Side-chain swaps in a nanobody modelled against an EssD-like domain protein

The target was a type VII secretion system protein EssD-like domain-containing protein from Eubacteriales, or possibly one domain of it. The site combined a strand, a neighbouring hydrophobic patch and a loop rich in small and polar residues.

Target sequence: MGLFDLFKKKRNVSFAEIDSIEKAKEECRKGNLERMHIMSPIFGGSDDDSNILYVPVGINRIKEGYDDILADLVKQGKARSFDCTPEYKGNSAVPSKITITSGKDGVEVFKQTINVW

Starting nanobody, 122 residues: DVQLVESGGGLVQPGGSLRLSCAASGFTLSPYVMGWFRQAPGKEREFIGAISGSGGLTWYAYSEKGRFTISRDNSKNTLYLQMNSLRPEDTAVYYCAAADSFSRSDASYLYWGQGTLVTVSS

Backbone model:
């Protein structure tokens, strides 16, 4: 194992075995997962557990990029609704896929899917 | 002296529509995120959705997407919930609530109405 390999994120964490929020929080303390807001703080989203998903490191950065695009759409008056829907495999507490949508007056103007695991 | 009062509940047939109102007195709604919750008999209170203080952004529980619409009129100090395509499982007491931030947790909401009953008969 070279030095470069020591810096890679450990992709072999068994997300299927993380079958409770408490286990997800433990993996987050170990640095294998990170907290991701469903409704971003830039829109006034809270920090309470009902607004948090536990995702592999790197996923939150992708979500934040989408939130920045959404903030611009909202500022322009092109978007007024928000939805962020996780999907899961088996009993895992770690989303396998996250779909983010936004729209105005029933018309979808933004949709992105993050394939997590 | 802060008060939220829901109104517009009642009996409606499946497939029908209702519009609920939530009027505030003793404080101004405009700085608050306003949310709608409901509680069916024997169940925990569940989040329906919320709207930003300006009304510029709404967040809905996924299961309610497309049937329910939240709006507000800050000039009337009033929050609204339009419910369409109602089903018997929508039978519940409906509550409005105010918070400083968007949350799905009822524990994060500071002020609550007493609720209005919606009954959808089968």
């Amino acid at each position: 194992m070279g030095l470069f390999d020591l810096f890679k994120k450990k992709r072999n964490v068994s997300f299927a075995e993380i079958d409770s929020i408490e286990k997800a929080k433990e993996e987050c303390r170990k640095g294998n997962l990170e907290r991701m807001h469903i409704m971003s703080p830039i829109f006034g989203g809270s920090d309470d557990d009902s607004n948090i998903l536990y995702v592999p490191v790197g996923i939150n950065r992708i979500k934040e990029g989408y939130d920045d695009i959404l903030a611009d759409l909202v500022k322009q008056g092109k978007a007024r609704s928000f939805d962020c829907t996780p999907e899961y495999k088996g009993n895992s507490a770690v989303p396998s896929k996250i779909t983010i949508t936004s729209g105005k007056d029933g018309v979808e103007v933004f949709k992105q899917t993050i394939n997590v695991w | 002296d802060v008060q939220l009062v829901e109104s517009g509940g009642g009996l409606v047939q499946p497939g029908g529509s209702l519009r609920l109102s939530c009027a505030a007195s003793g404080f101004t709604l405009s700085p608050y995120v306003m949310g709608w919750f409901r509680q069916a008999p024997g169940k925990e209170r569940e989040f329906i959705g919320a709207i930003s203080g300006s009304g510029g952004l709404t967040w809905y529980a996924y299961s309610e997407k497309g049937r329910f619409t939240i709006s507000r009129d800050n000039s009337k100090n009033t929050l609204y919930l339009q419910m369409n395509s109602l089903r018997p499982e929508d039978t519940a007491v409906y509550y409005c609530a105010a918070a400083d931030s968007f949350s799905r947790s009822d524990a994060s909401y500071l002020y609550w109405g007493q609720g209005t009953l919606v009954t959808v008969s089968s």

All structures and effects on binding were computed, and should be read as a model's plausible estimates, since nothing was measured. Numbering runs sequentially along each chain and follows no antibody scheme.

In the starting complex, the binder's Thr58 in CDR2 paired its backbone with the target strand at Arg80 and Phe82. Binder Leu57, Trp59 and Phe102 gathered around target Met39, while CDR3 made hydrogen bonds along the target loop from Gly44 to Ser50. Each round modified the best design so far, called the reference, and was judged against it.

Round 1 gave reason to expect that F102I+S108D made binding much weaker. The binder's Phe102 had rested against target Met39, Phe43 and Gly44, and its Ser108 had hydrogen-bonded to target Asp48. The variant could not be placed reliably on the target. Either the loss of the ring or a new negative charge beside Asp48 could have been responsible.

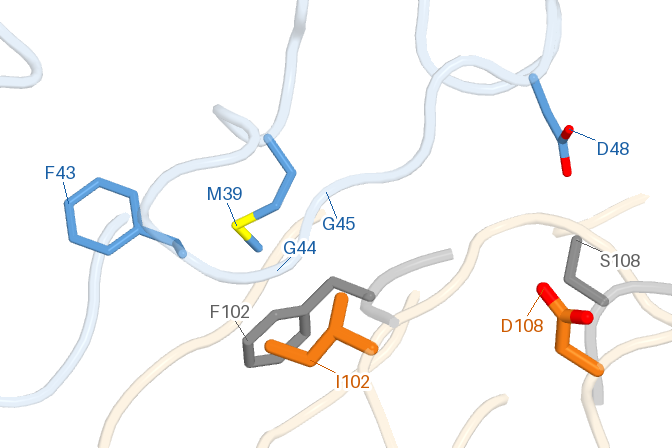
F102I+S108D near target Met39, Phe43, Gly44 and Asp48, with old side chains in gray, new ones in orange and target residues in blue. Each close-up shows one of several predicted models, with close polar atoms joined by dashes; the text counts only contacts that most of the models share.

In round 2, the F102Y variant was predicted to lose much of its affinity. No dependable binding geometry emerged, although the swap added only a hydroxyl to the ring. The space beside target Met39 and Phe43 may have been too tight or too nonpolar for that group.

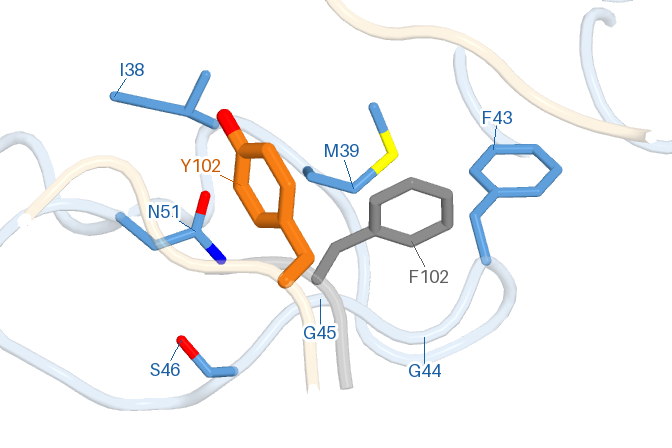
F102Y near target Ile38, Met39, Phe43, Gly44 and Asn51.

With the reference as the baseline, D100K raised the computed affinity in round 3 and was carried forward. Neither aspartate nor lysine at this CDR3 position kept a contact with the target, so the contacts did not explain the gain. Reversing the charge may have suited the acidic target loop around Asp48 at longer range.

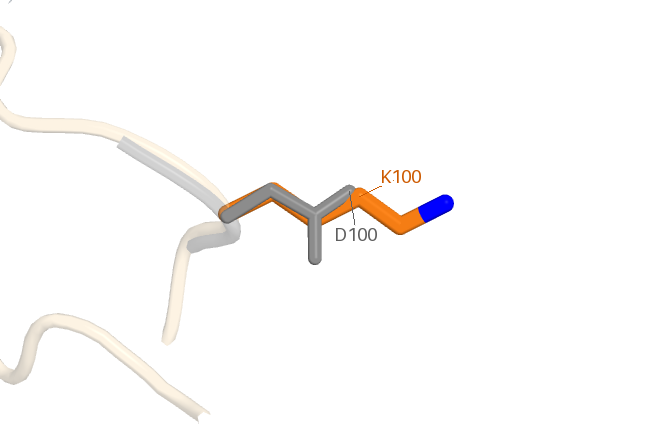
D100K, with no target residue close enough to be drawn.

Against the new reference, L57F in round 4 was predicted to leave a far poorer binder. Leucine had touched target Met39, Phe43, Arg80 and Ser81. Phenylalanine gave up Ser81 and reached target Val74 and Phe82. The wider reach brought no benefit, perhaps because a rigid ring fitted poorly beside the paired backbones.

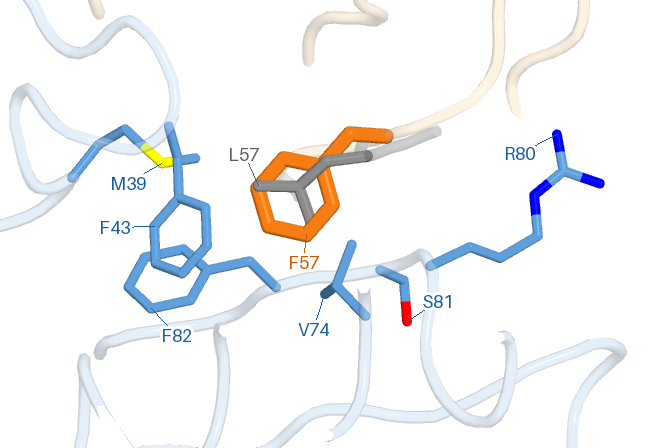
L57F among target Met39, Phe43, Val74, Arg80, Ser81 and Phe82.

In round 5, the modelled G55T variant engaged the target more strongly than the reference did, and replaced it. Glycine had made a backbone hydrogen bond to target Arg80, whereas threonine only grazed that residue. The contacts offered no explanation, though replacing a flexible glycine may have steadied CDR2.

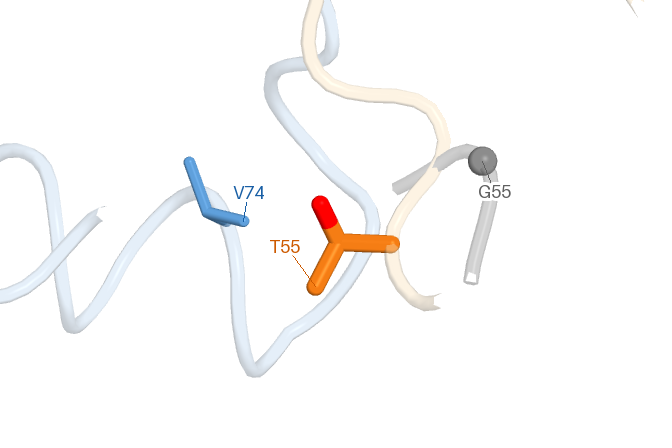
G55T beside target Val74.

Carrying F102L in round 6, the binder formed a predicted interaction far weaker than that of the reference. Leucine preserved the backbone bonds to target Gly44 and Ser46 and still met Met39, but it no longer reached Phe43. Binder Arg104 also lost its bond to the backbone of target Ser50. Hydrophobic character alone seemed insufficient where two aromatic rings had met.

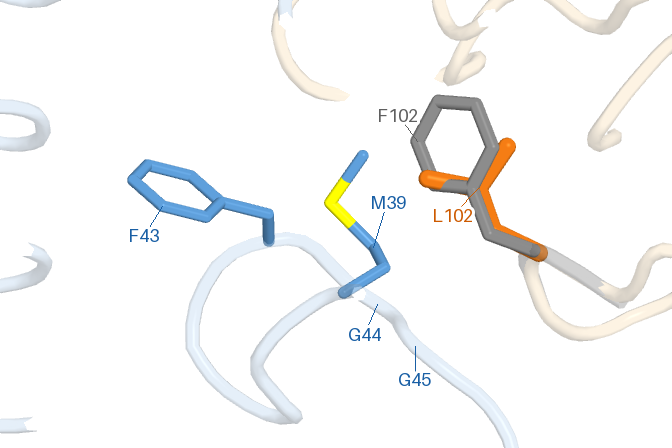
F102L near target Met39, Phe43, Gly44 and Gly45.

In round 7, there was reason to expect weaker binding from L57M+S108R. Methionine kept target Met39 and Phe43 but traded Arg80 and Ser81 for Phe82, and binder Thr58 lost a side-chain bond to the Arg80 backbone. Arginine replaced serine's hydrogen bond to target Asp48 with a salt bridge. The effects of the two swaps could not be separated.

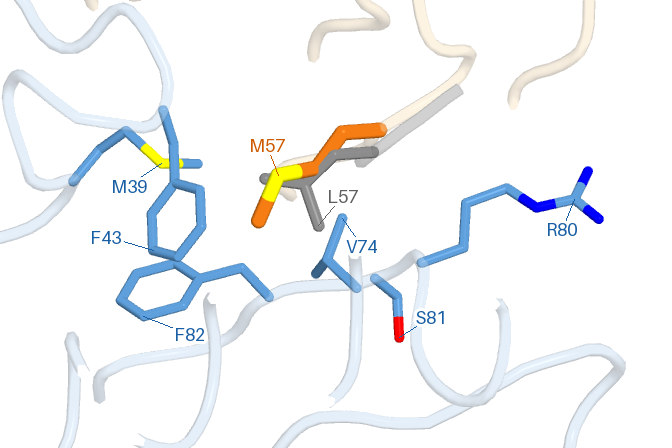
L57M among target Met39, Phe43, Val74, Arg80, Ser81 and Phe82.

The P31S variant of round 8 was expected to keep about the affinity of the reference, and was not retained. Neither residue at this CDR1 position made a lasting contact with the target. Elsewhere, binder Tyr62 lost touch with target Thr85 at no evident cost.

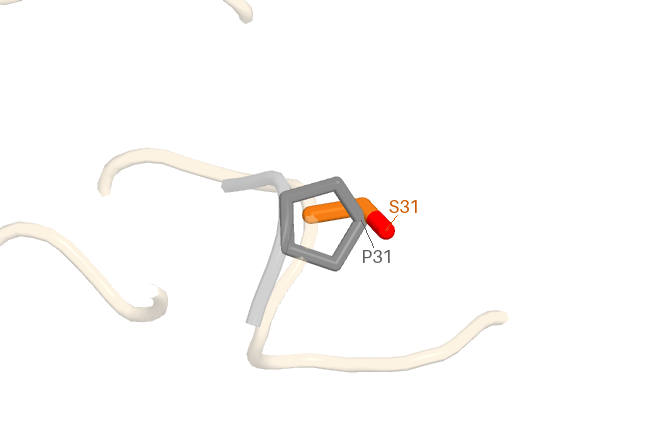
P31S, with no target residue near enough to appear.

Relative to the reference, R104F sharply lowered predicted affinity in round 9. Arginine had hydrogen-bonded to target Ser50 through both its backbone and its side chain. With phenylalanine, the arrangement of the complex became uncertain. A nonpolar ring probably suited this polar loop badly, and the swap also removed a positive charge.

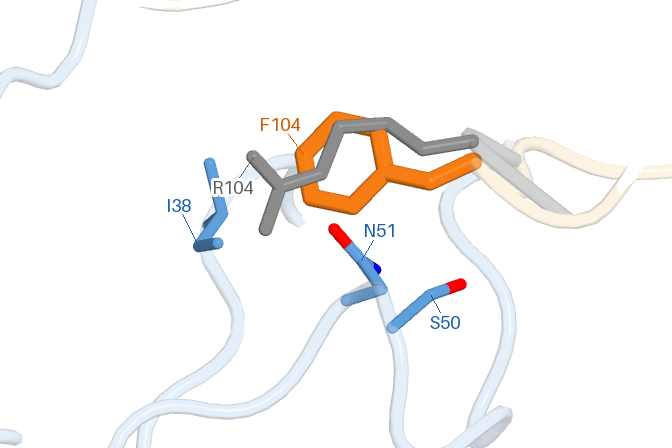
R104F near target Ile38, Ser50 and Asn51.

In round 10, T55D+S108R was predicted to leave a much poorer binder than the reference. Aspartate restored the backbone bond to target Arg80 that threonine lacked, and arginine again bridged to target Asp48 in place of serine's hydrogen bond. Binder Lys65 also came against target Asp83. These apparently favorable contacts did not account for the decline, and neither swap was tested alone.

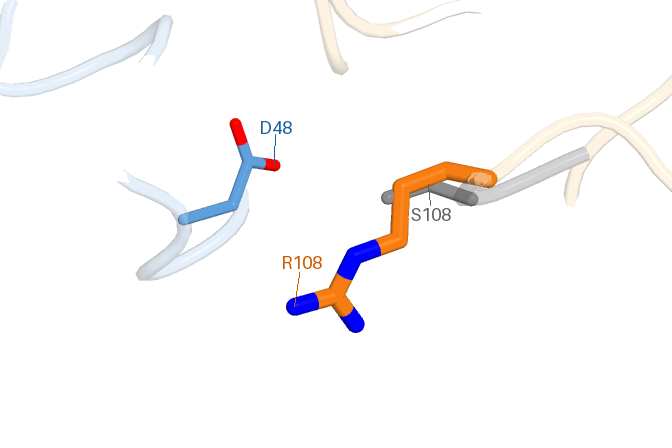
S108R beside target Asp48.

As modelled in round 11, the W59M variant engaged the target less strongly than the reference did. Tryptophan had spanned target Ile38, Met39, Asn51 and Phe82, of which methionine kept only Met39. Binder Arg104 also lost its bond to the backbone of target Ser50. A slender chain apparently could not cover the surface that the broad indole ring had buried.

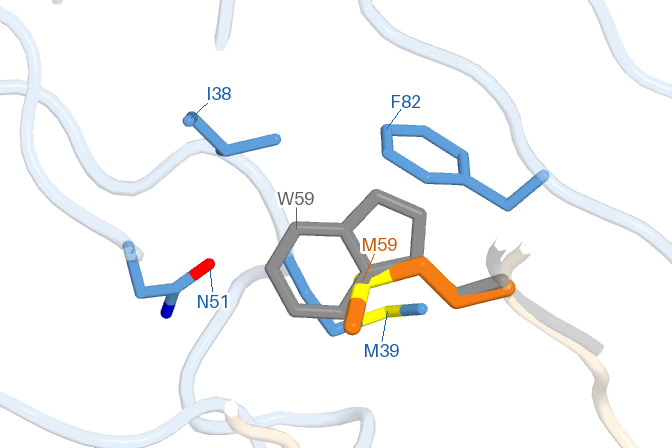
W59M among target Ile38, Met39, Asn51 and Phe82.

With S103K in round 12, the binder's computed interaction was far weaker than that of the reference. Serine had hydrogen-bonded to target Asp48 and Ser50, while lysine merely brushed Ser46 and Asp48. Binder Tyr60 gained a backbone bond to target Phe82, but binder Leu57 lost target Met39 and Ser81. Despite its complementary charge, lysine was probably too long and shifted the interface.

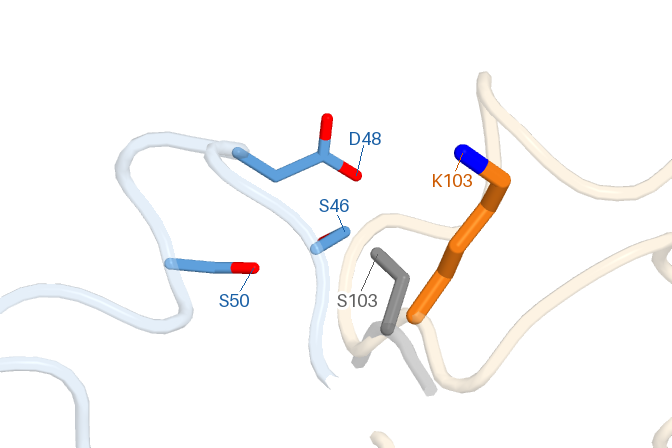
S103K near target Ser46, Asp48 and Ser50.

Round 13 gave reason to expect that P31S+S54D made binding neither appreciably stronger nor weaker. Both binder positions lacked stable target contacts before and after the change, which was consistent with that result. Neither swap was carried forward from this round.

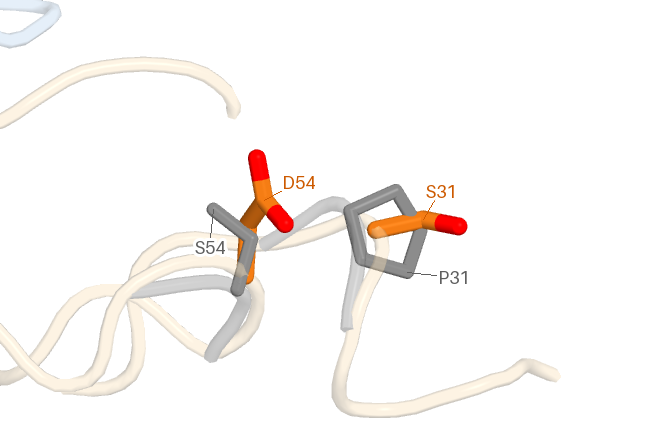
P31S+S54D, with no target residue within drawing distance.

In round 14, the W59L variant was predicted to suffer a large loss of affinity. Leucine held target Met39 and Phe82 but let go of Ile38 and Asn51, and the bond from binder Arg104 to the target Ser50 backbone disappeared. As with methionine, the smaller side chain seemed unable to span the gap between the target's strand and loops.

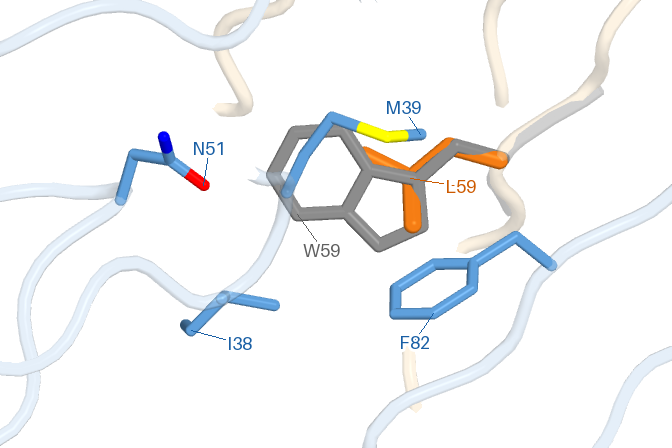
W59L among target Ile38, Met39, Asn51 and Phe82.

Taking the reference as the baseline, L29F+S54D raised predicted affinity in round 15, and both swaps were kept. Neither position steadily touched the target before or after. Binder Thr55 settled against target Val74, while binder Arg104 and Ser105 lost their hydrogen bonds to target Ser50. S54D had made little difference alongside P31S, so Phe29 may have acted by reshaping the binder's loops, but it was not tested alone.

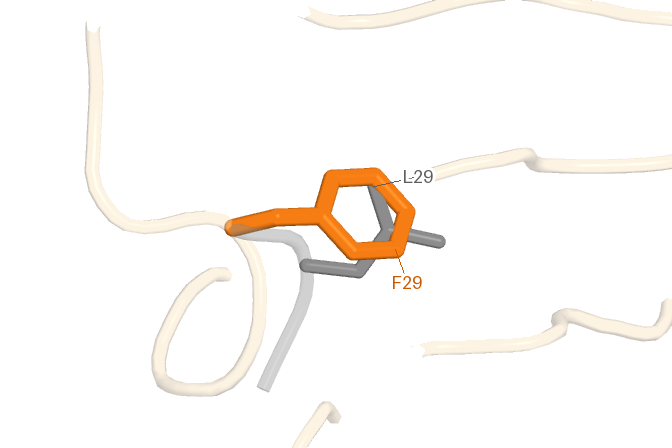
L29F, with no target residue close enough to be shown.

Against this reference, S103H in round 16 was predicted to give a far poorer binder. Histidine kept a hydrogen bond to target Asp48 and leaned on target Ser46. However, binder Ser101 lost its own contact with Ser46, and binder Leu57 parted from target Phe82. As with lysine, added bulk appeared to disturb the surrounding fit.

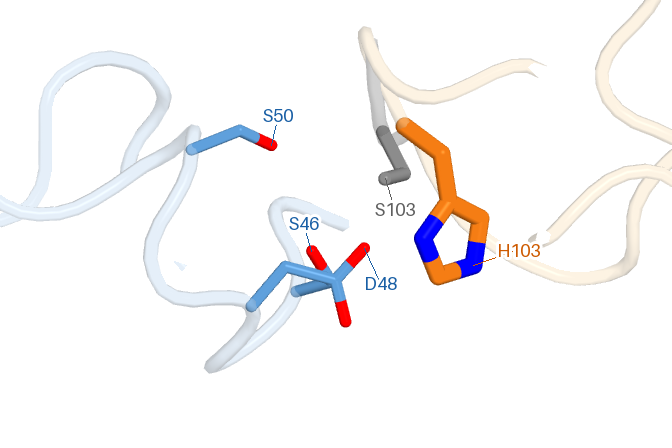
S103H near target Ser46, Asp48 and Ser50.

The modelled R104N variant of round 17 engaged the target much less strongly than the reference did. Arginine by then only skimmed target Ser50, whereas asparagine bonded to both its backbone and side chain. Meanwhile, binder Leu57 lost target Phe82, and binder Tyr62 lost a bond to the backbone of target Cys84. Together with R104F, this suggested that arginine's charge or length mattered more than its direct contacts.

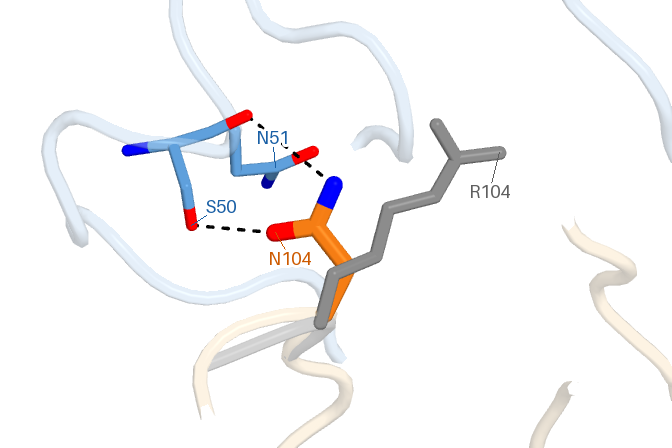
R104N beside target Ser50 and Asn51.

Carrying S105H in round 18, the binder was expected to interact more weakly than the reference. Serine and histidine alike made only glancing contact with target Asp48 and Ser50, so the local contacts explained little. The bond from binder Tyr62 to the target Cys84 backbone was lost, possibly through a small shift of the whole binder.

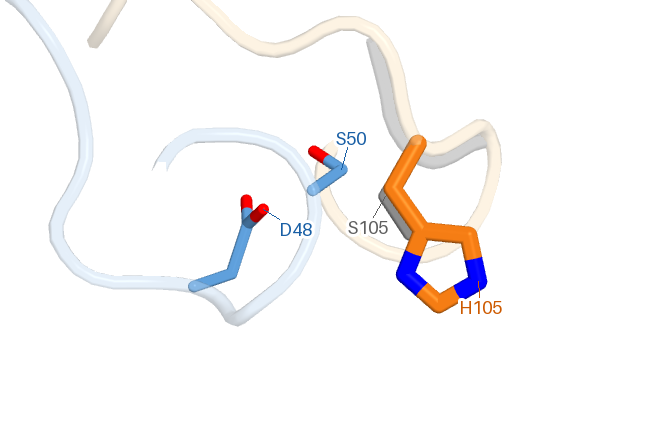
S105H near target Asp48 and Ser50.

In round 19, there was reason to expect that S103N made binding much weaker. Serine had bonded to target Asp48 alone, while asparagine bonded to Ser46, Asp48 and Ser50, so the contacts did not explain the loss. All three replacements at this position were larger than serine, which pointed to a limit on size.

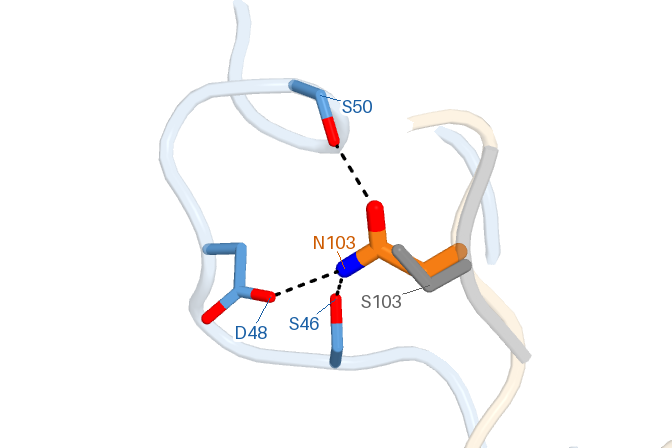
S103N near target Ser46, Asp48 and Ser50.

The best design overall was that of round 15, which carried L29F+S54D+G55T+D100K. It was predicted to bind far better than the starting nanobody, and its interface was modelled with confidence.

Final sequence: DVQLVESGGGLVQPGGSLRLSCAASGFTFSPYVMGWFRQAPGKEREFIGAISGDTGLTWYAYSEKGRFTISRDNSKNTLYLQMNSLRPEDTAVYYCAAAKSFSRSDASYLYWGQGTLVTVSS

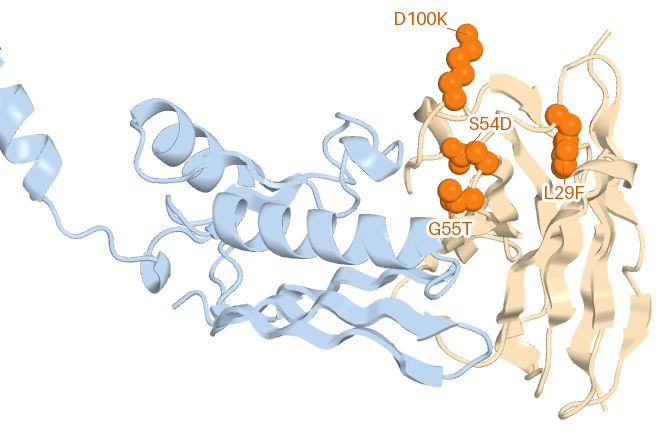
The whole final complex, with the target in pale blue, the binder in pale orange and the side chains that differ from the start as orange spheres.

Taken together, the predictions favored a binder that paired Thr58 with the target strand and surrounded target Met39 with three closely fitted hydrophobic side chains. These were leucine at binder position 57, the broad ring of tryptophan at 59, and phenylalanine at 102, reaching target Phe43. Along the polar target loop, they favored small serines at binder positions 103 and 105 and arginine at 104. Binder Ser108 also bonded to target Asp48, although its replacements were tested only in pairs.

The predicted gains came from outside this core, through lysine at binder position 100, threonine at 55, and Phe29 together with Asp54. The predictions argued against shrinking Trp59, changing the ring of Phe102, placing phenylalanine at 57, enlarging Ser103 or Ser105, and removing Arg104. Extra hydrogen bonds or a new salt bridge were not, by themselves, signs of better predicted binding to this target.